# Side-chain swaps in a nanobody against a DUF5675 protein

The starting design is a nanobody that rests all three CDR loops on a patch of strands and loops in its target, a DUF5675 domain-containing protein. Nothing here is measured: every structure and outcome comes from computational prediction.

Target: MNVLLQRTYYKEGTNSALFYNGQFLGFAIELPWLNNERNVSCIPEGEYELKARYSVKFKHHLHLTNVEERSLILLHPANNAKRELRGCIAPVTKLTGIGKGAYSKPLFQKLVSLCYQAFDRNENVLLTIKY

Starting nanobody: QVQLVESGGGLVQPGGSLRLSCAASGIVIGGRPPGWYRQAPGKQRELVARSYSSGDEDYADSVKGRFTISRDNDKSTVYLQMNSLKPEDTAVYYCNINAFVAETGRFRSSWGQGTQVTVSS

Co-folded model of the target and the binder:
């Protein structure tokens, strides 16, 4: 299973189109690229394996593995990257501005459902991040 | 193999100008935001300027109005025009561009060797 995050870099944030196996799902928001600096930058482009994770805060969600120089990089709901993200990625149903979106939770839940069905089939999920 | 070569530094008097260049080989800048950083002795490396494909630019407050970042994607080159130079601008200047690392499948920040700028009467 392949998830694609196709980025556009802006000064105030990073906006992406989100695809599942070539099908458009919606968008995502991230922090601006600030040289992978912890807490203020989005993560490097590349391929990441996604894994299932549970926490009380986010319930069932997704964790990116092997993110260089970063820890606990997740996909989770958020509508404002600068306010709510420290390197994580938030799916959003629509973009409302640079690093800002709306209805993050519905798209996030749809992505979790698709990924968890793939995990149940013993399929790996690869997230590709590129511009 | 990714290589970044900064050039254009030197010794200038206060009020003078320099144009720095960062020639990149083995990478494509594309829509990625390249930047210039500087490091004075005993200080941490700081952002000087960053360029976005949107046309937006970031500058450190201390250089606004005096420095201009630009880029030529066809030549894989990033420039820094420095005008009205002050002794406080004395530092080693580095460019930073994301480079693809085939072994990891990742784009990572790459640094050049730097170019020395000294502003002194």
């Amino acid at each position: 299973m392949n998830v694609l995050l196709q980025r556009t870099y802006y000064k105030e944030g990073t906006n992406s189109a989100l695809f599942y196996n070539g099908q458009f799902l919606g968008f995502a928001i991230e922090l601006p690229w600030l040289n992978n600096e912890r807490n203020v930058s989005c993560i490097p482009e590349g391929e990441y394996e996604l894994k299932a994770r549970y926490s009380v805060k986010f319930k069932h969600h997704l964790h990116l593995t092997n993110v260089e120089e970063r820890s606990l990089i997740l996909l989770h709901p958020a509508n404002n990257a600068k306010r709510e993200l420290r390197g994580c990625i938030a799916p959003v149903t629509k973009l409302t501005g640079i690093g800002k979106g709306a209805y993050s939770k519905p798209l996030f839940q749809k992505l979790v459902s698709l990924c968890y069905q793939a995990f149940d089939r013993n399929e790996n999920v690869l997230l590709t991040i590129k511009y | 193999q990714v290589q970044l070569v900064e050039s254009g530094g030197g010794l200038v008097q206060p009020g003078g100008s320099l144009r720095l260049s960062c020639a990149a080989s083995g990478i494509v800048i594309g829509g990625r935001p390249p930047g210039w950083y500087r490091q004075a002795p005993g200080k941490q490396r700081e952002l000087v300027a960053r360029s976005y494909s949107s046309g937006d630019e970031d500058y450190a407050d201390s250089v606004k109005g005096r420095f201009t970042i630009s880029r030529d994607n066809d030549k894989s080159t990033v420039y820094l025009q420095m005008n009205s130079l002050k002794p406080e601008d004395t530092a080693v200047y580095y460019c930073n561009i994301n480079a693809f690392v085939a072994e990891t499948g990742r784009f990572r920040s790459s640094w050049g060797q730097g170019t020395q700028v000294t502003v002194s009467s």

Numbering is sequential along each chain. In CDR1, Arg32 forms a salt bridge with target Glu45, and Pro33 lies against target Tyr9 and Trp33. CDR2 gathers Tyr52, Asp56 and Asp58 around target Lys11. In CDR3, Asn98 meets target Trp33 and Phe107 meets target Glu45. Each trial edits the working design, the best so far, and is compared with it.

## What does S54E + R106L do?

The pair is expected to help and enters the working design. In CDR2, Glu54 reaches target Tyr10, where the shorter serine had no lasting contact. CDR3 position 106 has no steady partner before or after.

Binder Tyr52 also gains contact with target Tyr9 and a hydrogen bond to the target's Trp33 backbone, while binder Asp58 loses its salt bridge. Neither swap can be credited alone.

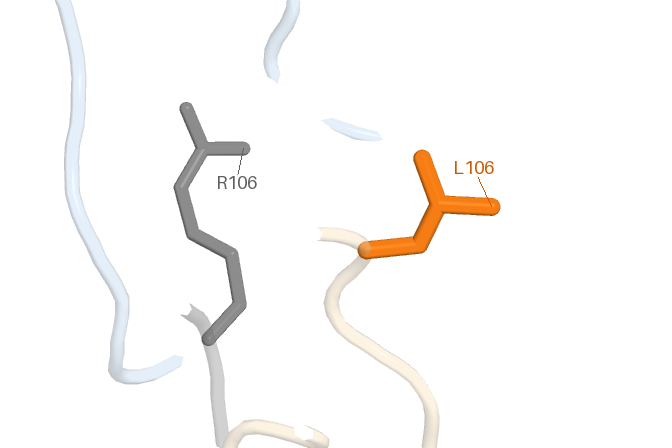
R106L, with the old binder laid onto the new pose, shows the old side chain in gray and the new in orange, with no target residue (blue in other close-ups) near enough to draw. Here and below, any dashes link polar atoms that lie close in one sampled model; some don't hold up in repeat predictions, and the text doesn't count them.

## How does Y52S fare?

It is predicted to weaken binding sharply. Binder Tyr52 spans target Tyr9, Tyr10 and Lys11 while bonding to the target's backbone. With serine, the nanobody cannot be placed reliably, probably because so small a side chain cannot bridge those residues.

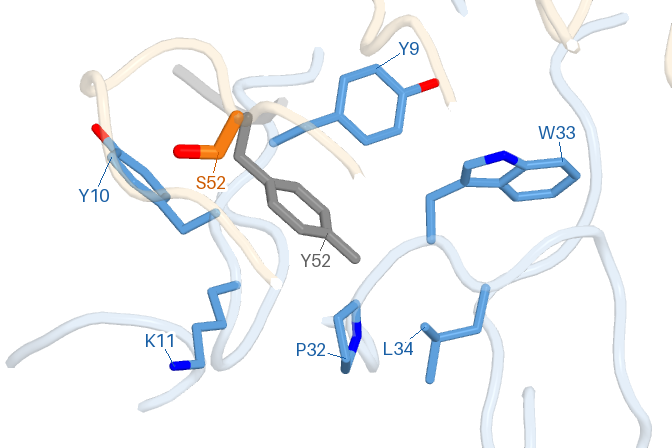
Y52S is overlaid on the earlier pose, near target Tyr9, Tyr10, Lys11 and Trp33.

## What happens with D56P?

The calculation strongly disfavors it. In CDR2, Asp56 touches target Lys11 and hydrogen-bonds to its backbone, whereas proline only grazes it. Binder Ser53 also loses its backbone pairing with target Tyr9, suggesting that proline's rigid ring distorts the loop.

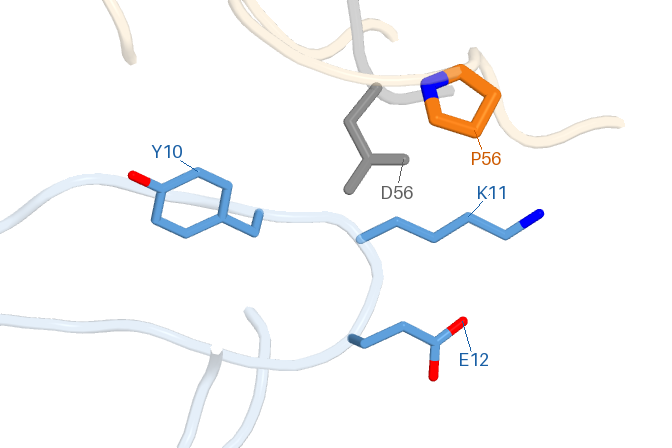
D56P appears beside target Tyr10, Lys11 and Glu12.

## What about P33Q + E54Y?

These swaps are expected to hurt badly. They replace the compact proline against target Tyr9 and Trp33 and the glutamate against target Tyr10, and no dependable pose emerges. Either larger side chain could be responsible.

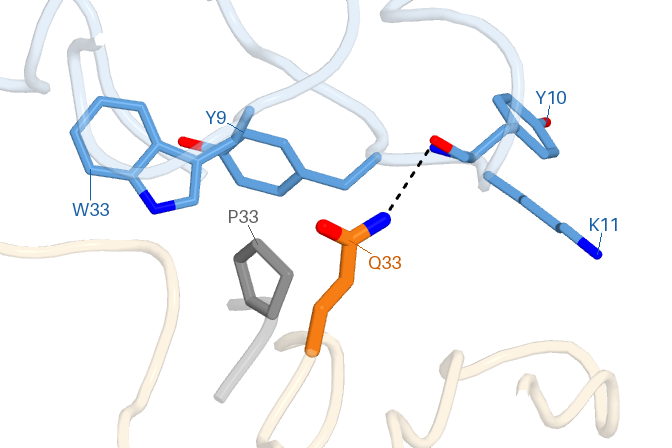
P33Q is shown with target Tyr9, Tyr10, Lys11 and Trp33.

## Where does Y52E + F107Y lead?

Binding is predicted to weaken greatly. Binder Tyr52 gives up its ring for a negative charge, while Phe107, previously against target Pro44 and Glu45, gains a hydroxyl. The resulting placement is too uncertain to reveal new contacts.

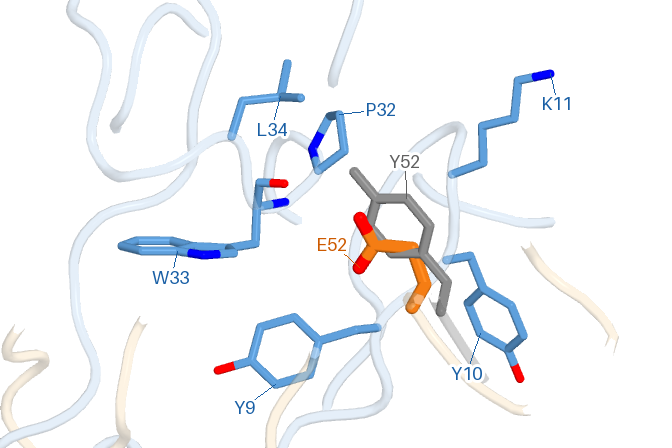
Y52E is superimposed on the earlier pose, beside target Tyr9, Tyr10, Lys11 and Trp33.

## What comes of R32P + F107L?

This pair is heavily disfavored by the calculation. Binder Arg32 touches target Tyr131 and pairs with target Glu45, a salt bridge proline cannot make. Leucine meanwhile removes the aromatic ring beside target Pro44. No convincing pose remains, and either loss may matter.

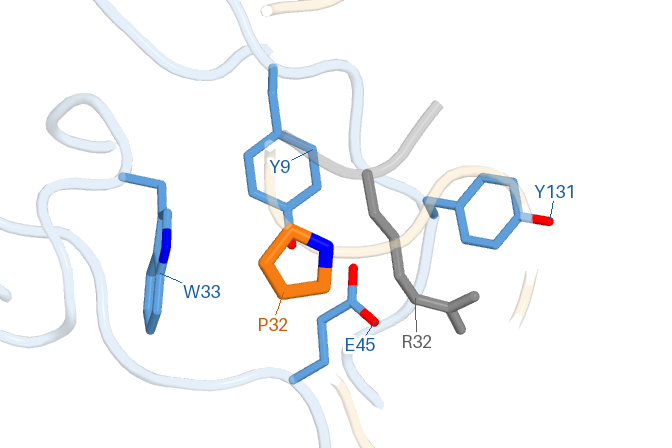
R32P appears with target Tyr9, Trp33, Glu45 and Tyr131.

## How does G30R + R50H compare?

It is expected to hurt considerably. In CDR1, Arg30 only brushes target Tyr131, as glycine did. In CDR2, His50 touches target Leu34, whereas arginine lay against target Trp33. Binder Asp56 loses its hydrogen bond, and these losses may outweigh new bonds from binder Asn98.

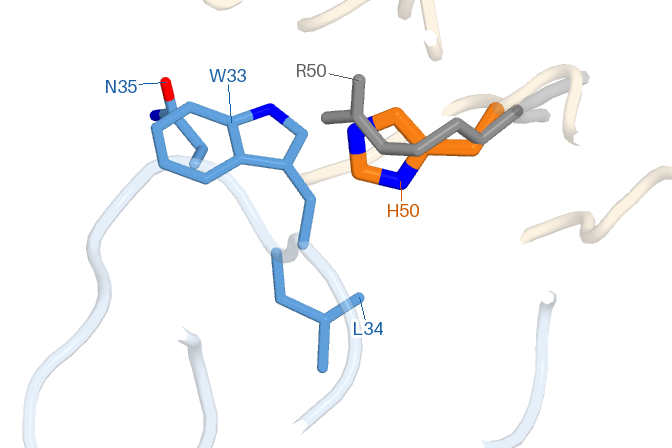
R50H is drawn beside target Trp33, Leu34 and Asn35.

## What does G30A change?

The calculation is essentially indifferent, so the working design keeps glycine. Alanine's extra methyl leaves the position just skimming target Tyr131. A new hydrogen bond from binder Asn98 to target Tyr9 brings no evident benefit.

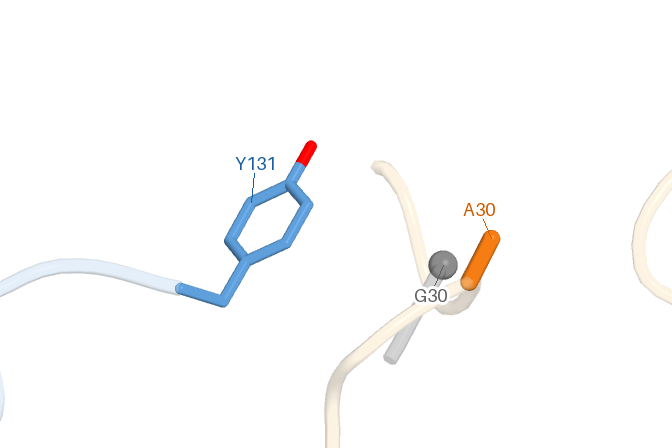
G30A is shown next to target Tyr131.

## What is the effect of Y52F?

It is predicted to weaken binding. Phenylalanine still meets target Tyr10 and Lys11, but loses target Tyr9 and, lacking a hydroxyl, the bond to the target's Trp33 backbone. The penalty is milder than with serine, which suggests that ring and hydroxyl both contribute.

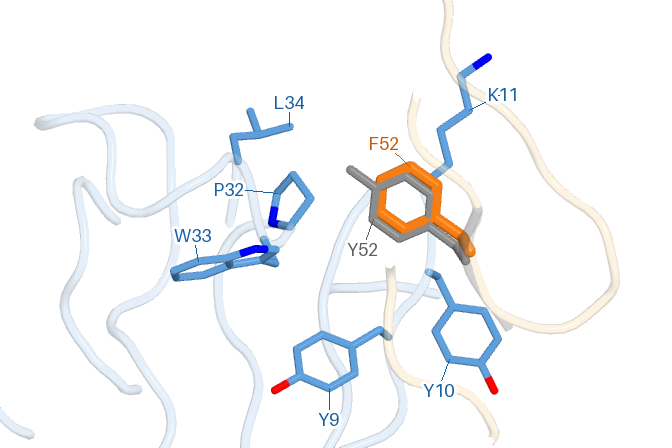
Y52F sits among target Tyr9, Tyr10, Lys11 and Trp33.

## How does G31S + Y52Q turn out?

The calculation disfavors it by a wide margin. In CDR1, Gly31 had only glancing contact with target Tyr9 and Tyr131, and the variant has no trustworthy pose. Glutamine can hydrogen-bond but lacks tyrosine's flat face, a plausible cause, though Ser31 may contribute.

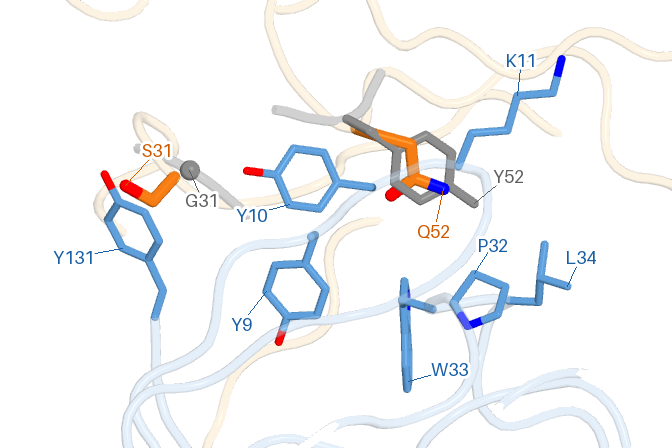
G31S and Y52Q are laid onto the earlier pose, with target Tyr9, Lys11, Trp33 and Tyr131.

## What follows from G31N + E57S?

The pair is expected to hurt. Binder Asn31 rests on target Tyr131 and bonds to the target's Arg7 backbone. In CDR2, the Ser57 backbone bonds to target Lys11, which glutamate hardly touched.

However, binder Arg32 loses its packing against target Glu45, and binder Arg50 leaves target Trp33. The added hydrogen bonds apparently do not compensate.

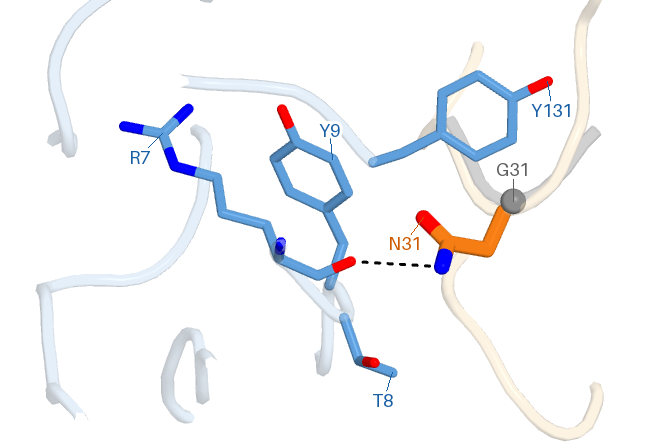
G31N appears with target Arg7, Thr8, Tyr9 and Tyr131.

## What does F107Y do alone?

It is predicted to strengthen binding and joins the working design. The CDR3 ring keeps target Pro44 and trades target Glu45 for Trp33 and Glu68. Tyrosine's polar tip may suit this mix of rings and charged groups. The result also points to Y52E as the likely problem in the earlier pairing.

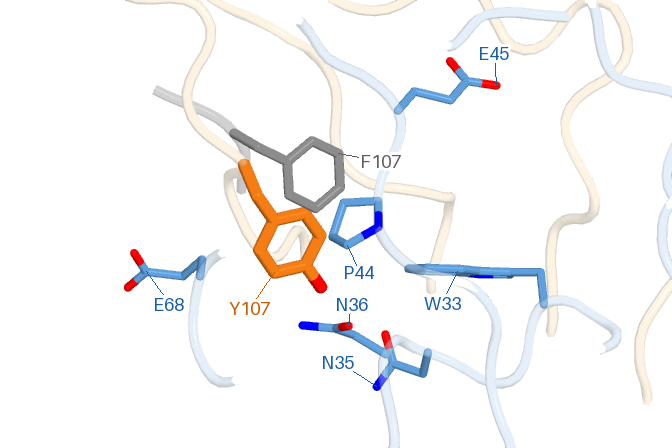
F107Y is shown with target Trp33, Pro44, Glu45 and Glu68.

## How does G31L + N98V play out?

It is disfavored by the calculation. Binder Leu31 finds no stable partner, while Val98 touches target Trp33 as asparagine did. Binder Tyr107 exchanges its contacts for target Glu45, which may cost more than a new salt bridge from binder Arg108 to target Glu68 returns.

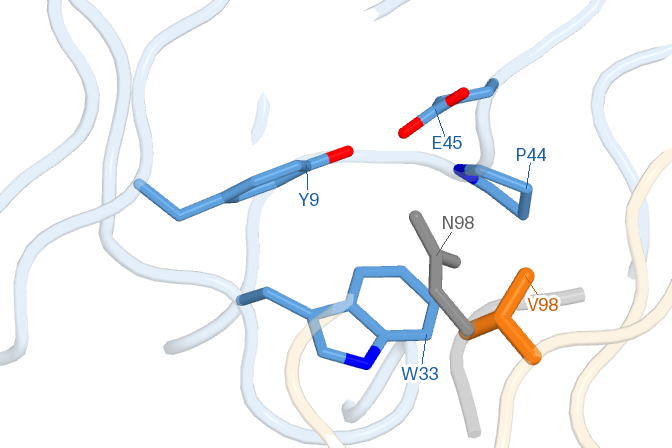
N98V is drawn with target Tyr9, Trp33, Pro44 and Glu45.

## What does D56P do alongside binder Tyr107?

It is expected to hurt severely. Proline again gives up the bond to the target's Lys11 backbone, and binder Tyr52 and Ser53 lose bonds to target Trp33 and Tyr9, respectively. The CDR3 swap seems unable to offset a disturbed CDR2.

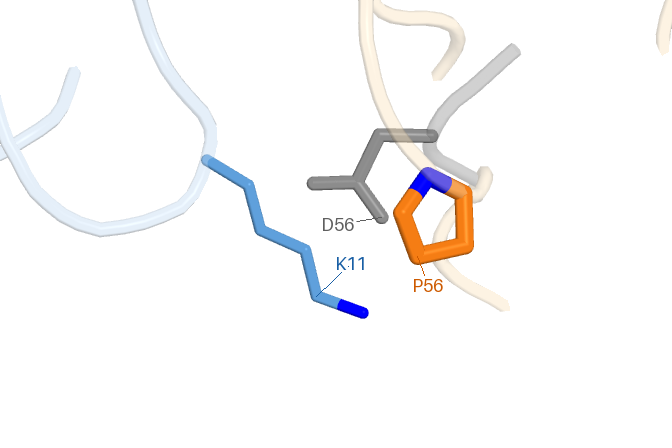
D56P appears beside target Lys11, with the old binder laid onto the new pose.

## What happens with Y52F + S53N?

Binding is predicted to weaken drastically. Phe52 again lacks the bond to target Trp33. Ser53 was hydrogen-bonded to the target's Tyr9 backbone, but Asn53 holds no lasting contact. Binder Glu54 and Asp56 lose contacts too, suggesting that much of CDR2 loosens.

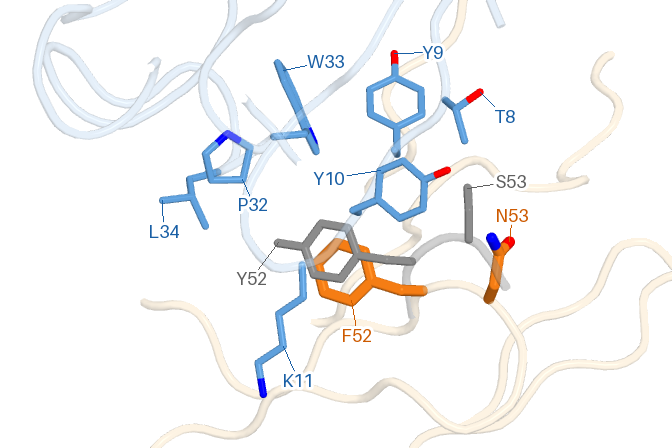
Y52F and S53N are shown with target Tyr9, Tyr10, Lys11 and Trp33.

## The resulting design: S54E + R106L + F107Y

The best design overall is strongly favored over the start by the calculation, with moderate confidence in its modelled interface.

Final nanobody: QVQLVESGGGLVQPGGSLRLSCAASGIVIGGRPPGWYRQAPGKQRELVARSYSEGDEDYADSVKGRFTISRDNDKSTVYLQMNSLKPEDTAVYYCNINAFVAETGLYRSSWGQGTQVTVSS

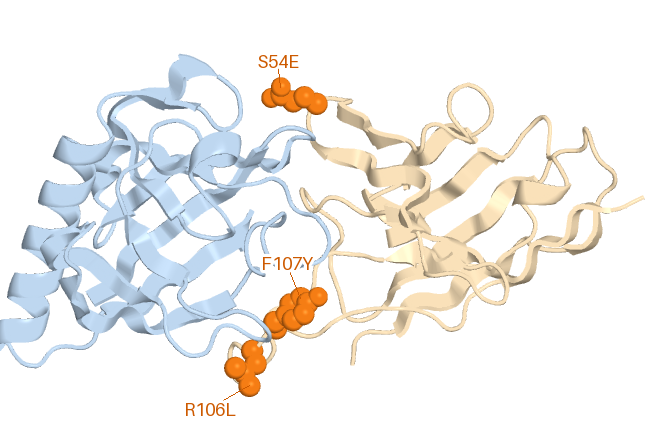
The final complex shows the target in pale blue, the binder in pale orange and the changed side chains as orange spheres.

## What this target wants

The predictions favor a CDR2 fitted closely against target Tyr9, Tyr10 and Lys11. Binder position 52 prefers tyrosine, apparently for both ring and hydroxyl. Beside it, Ser53 and Asp56 supply short polar groups for the target's backbone, and Glu54 reaches target Tyr10, though its benefit is seen only together with Leu106.

Around target Trp33, the favored binder keeps Pro33, Arg50 and Asn98 and takes tyrosine over phenylalanine at 107, while Arg32 offers target Glu45 a positive charge. Of these, only position 107 is tested alone.

The predictions argue against proline at binder position 56 and every tested replacement for Tyr52. Larger side chains at binder positions 30 and 31 show no advantage, and extra hydrogen bonds at the edge do not appear worth losing the central contacts.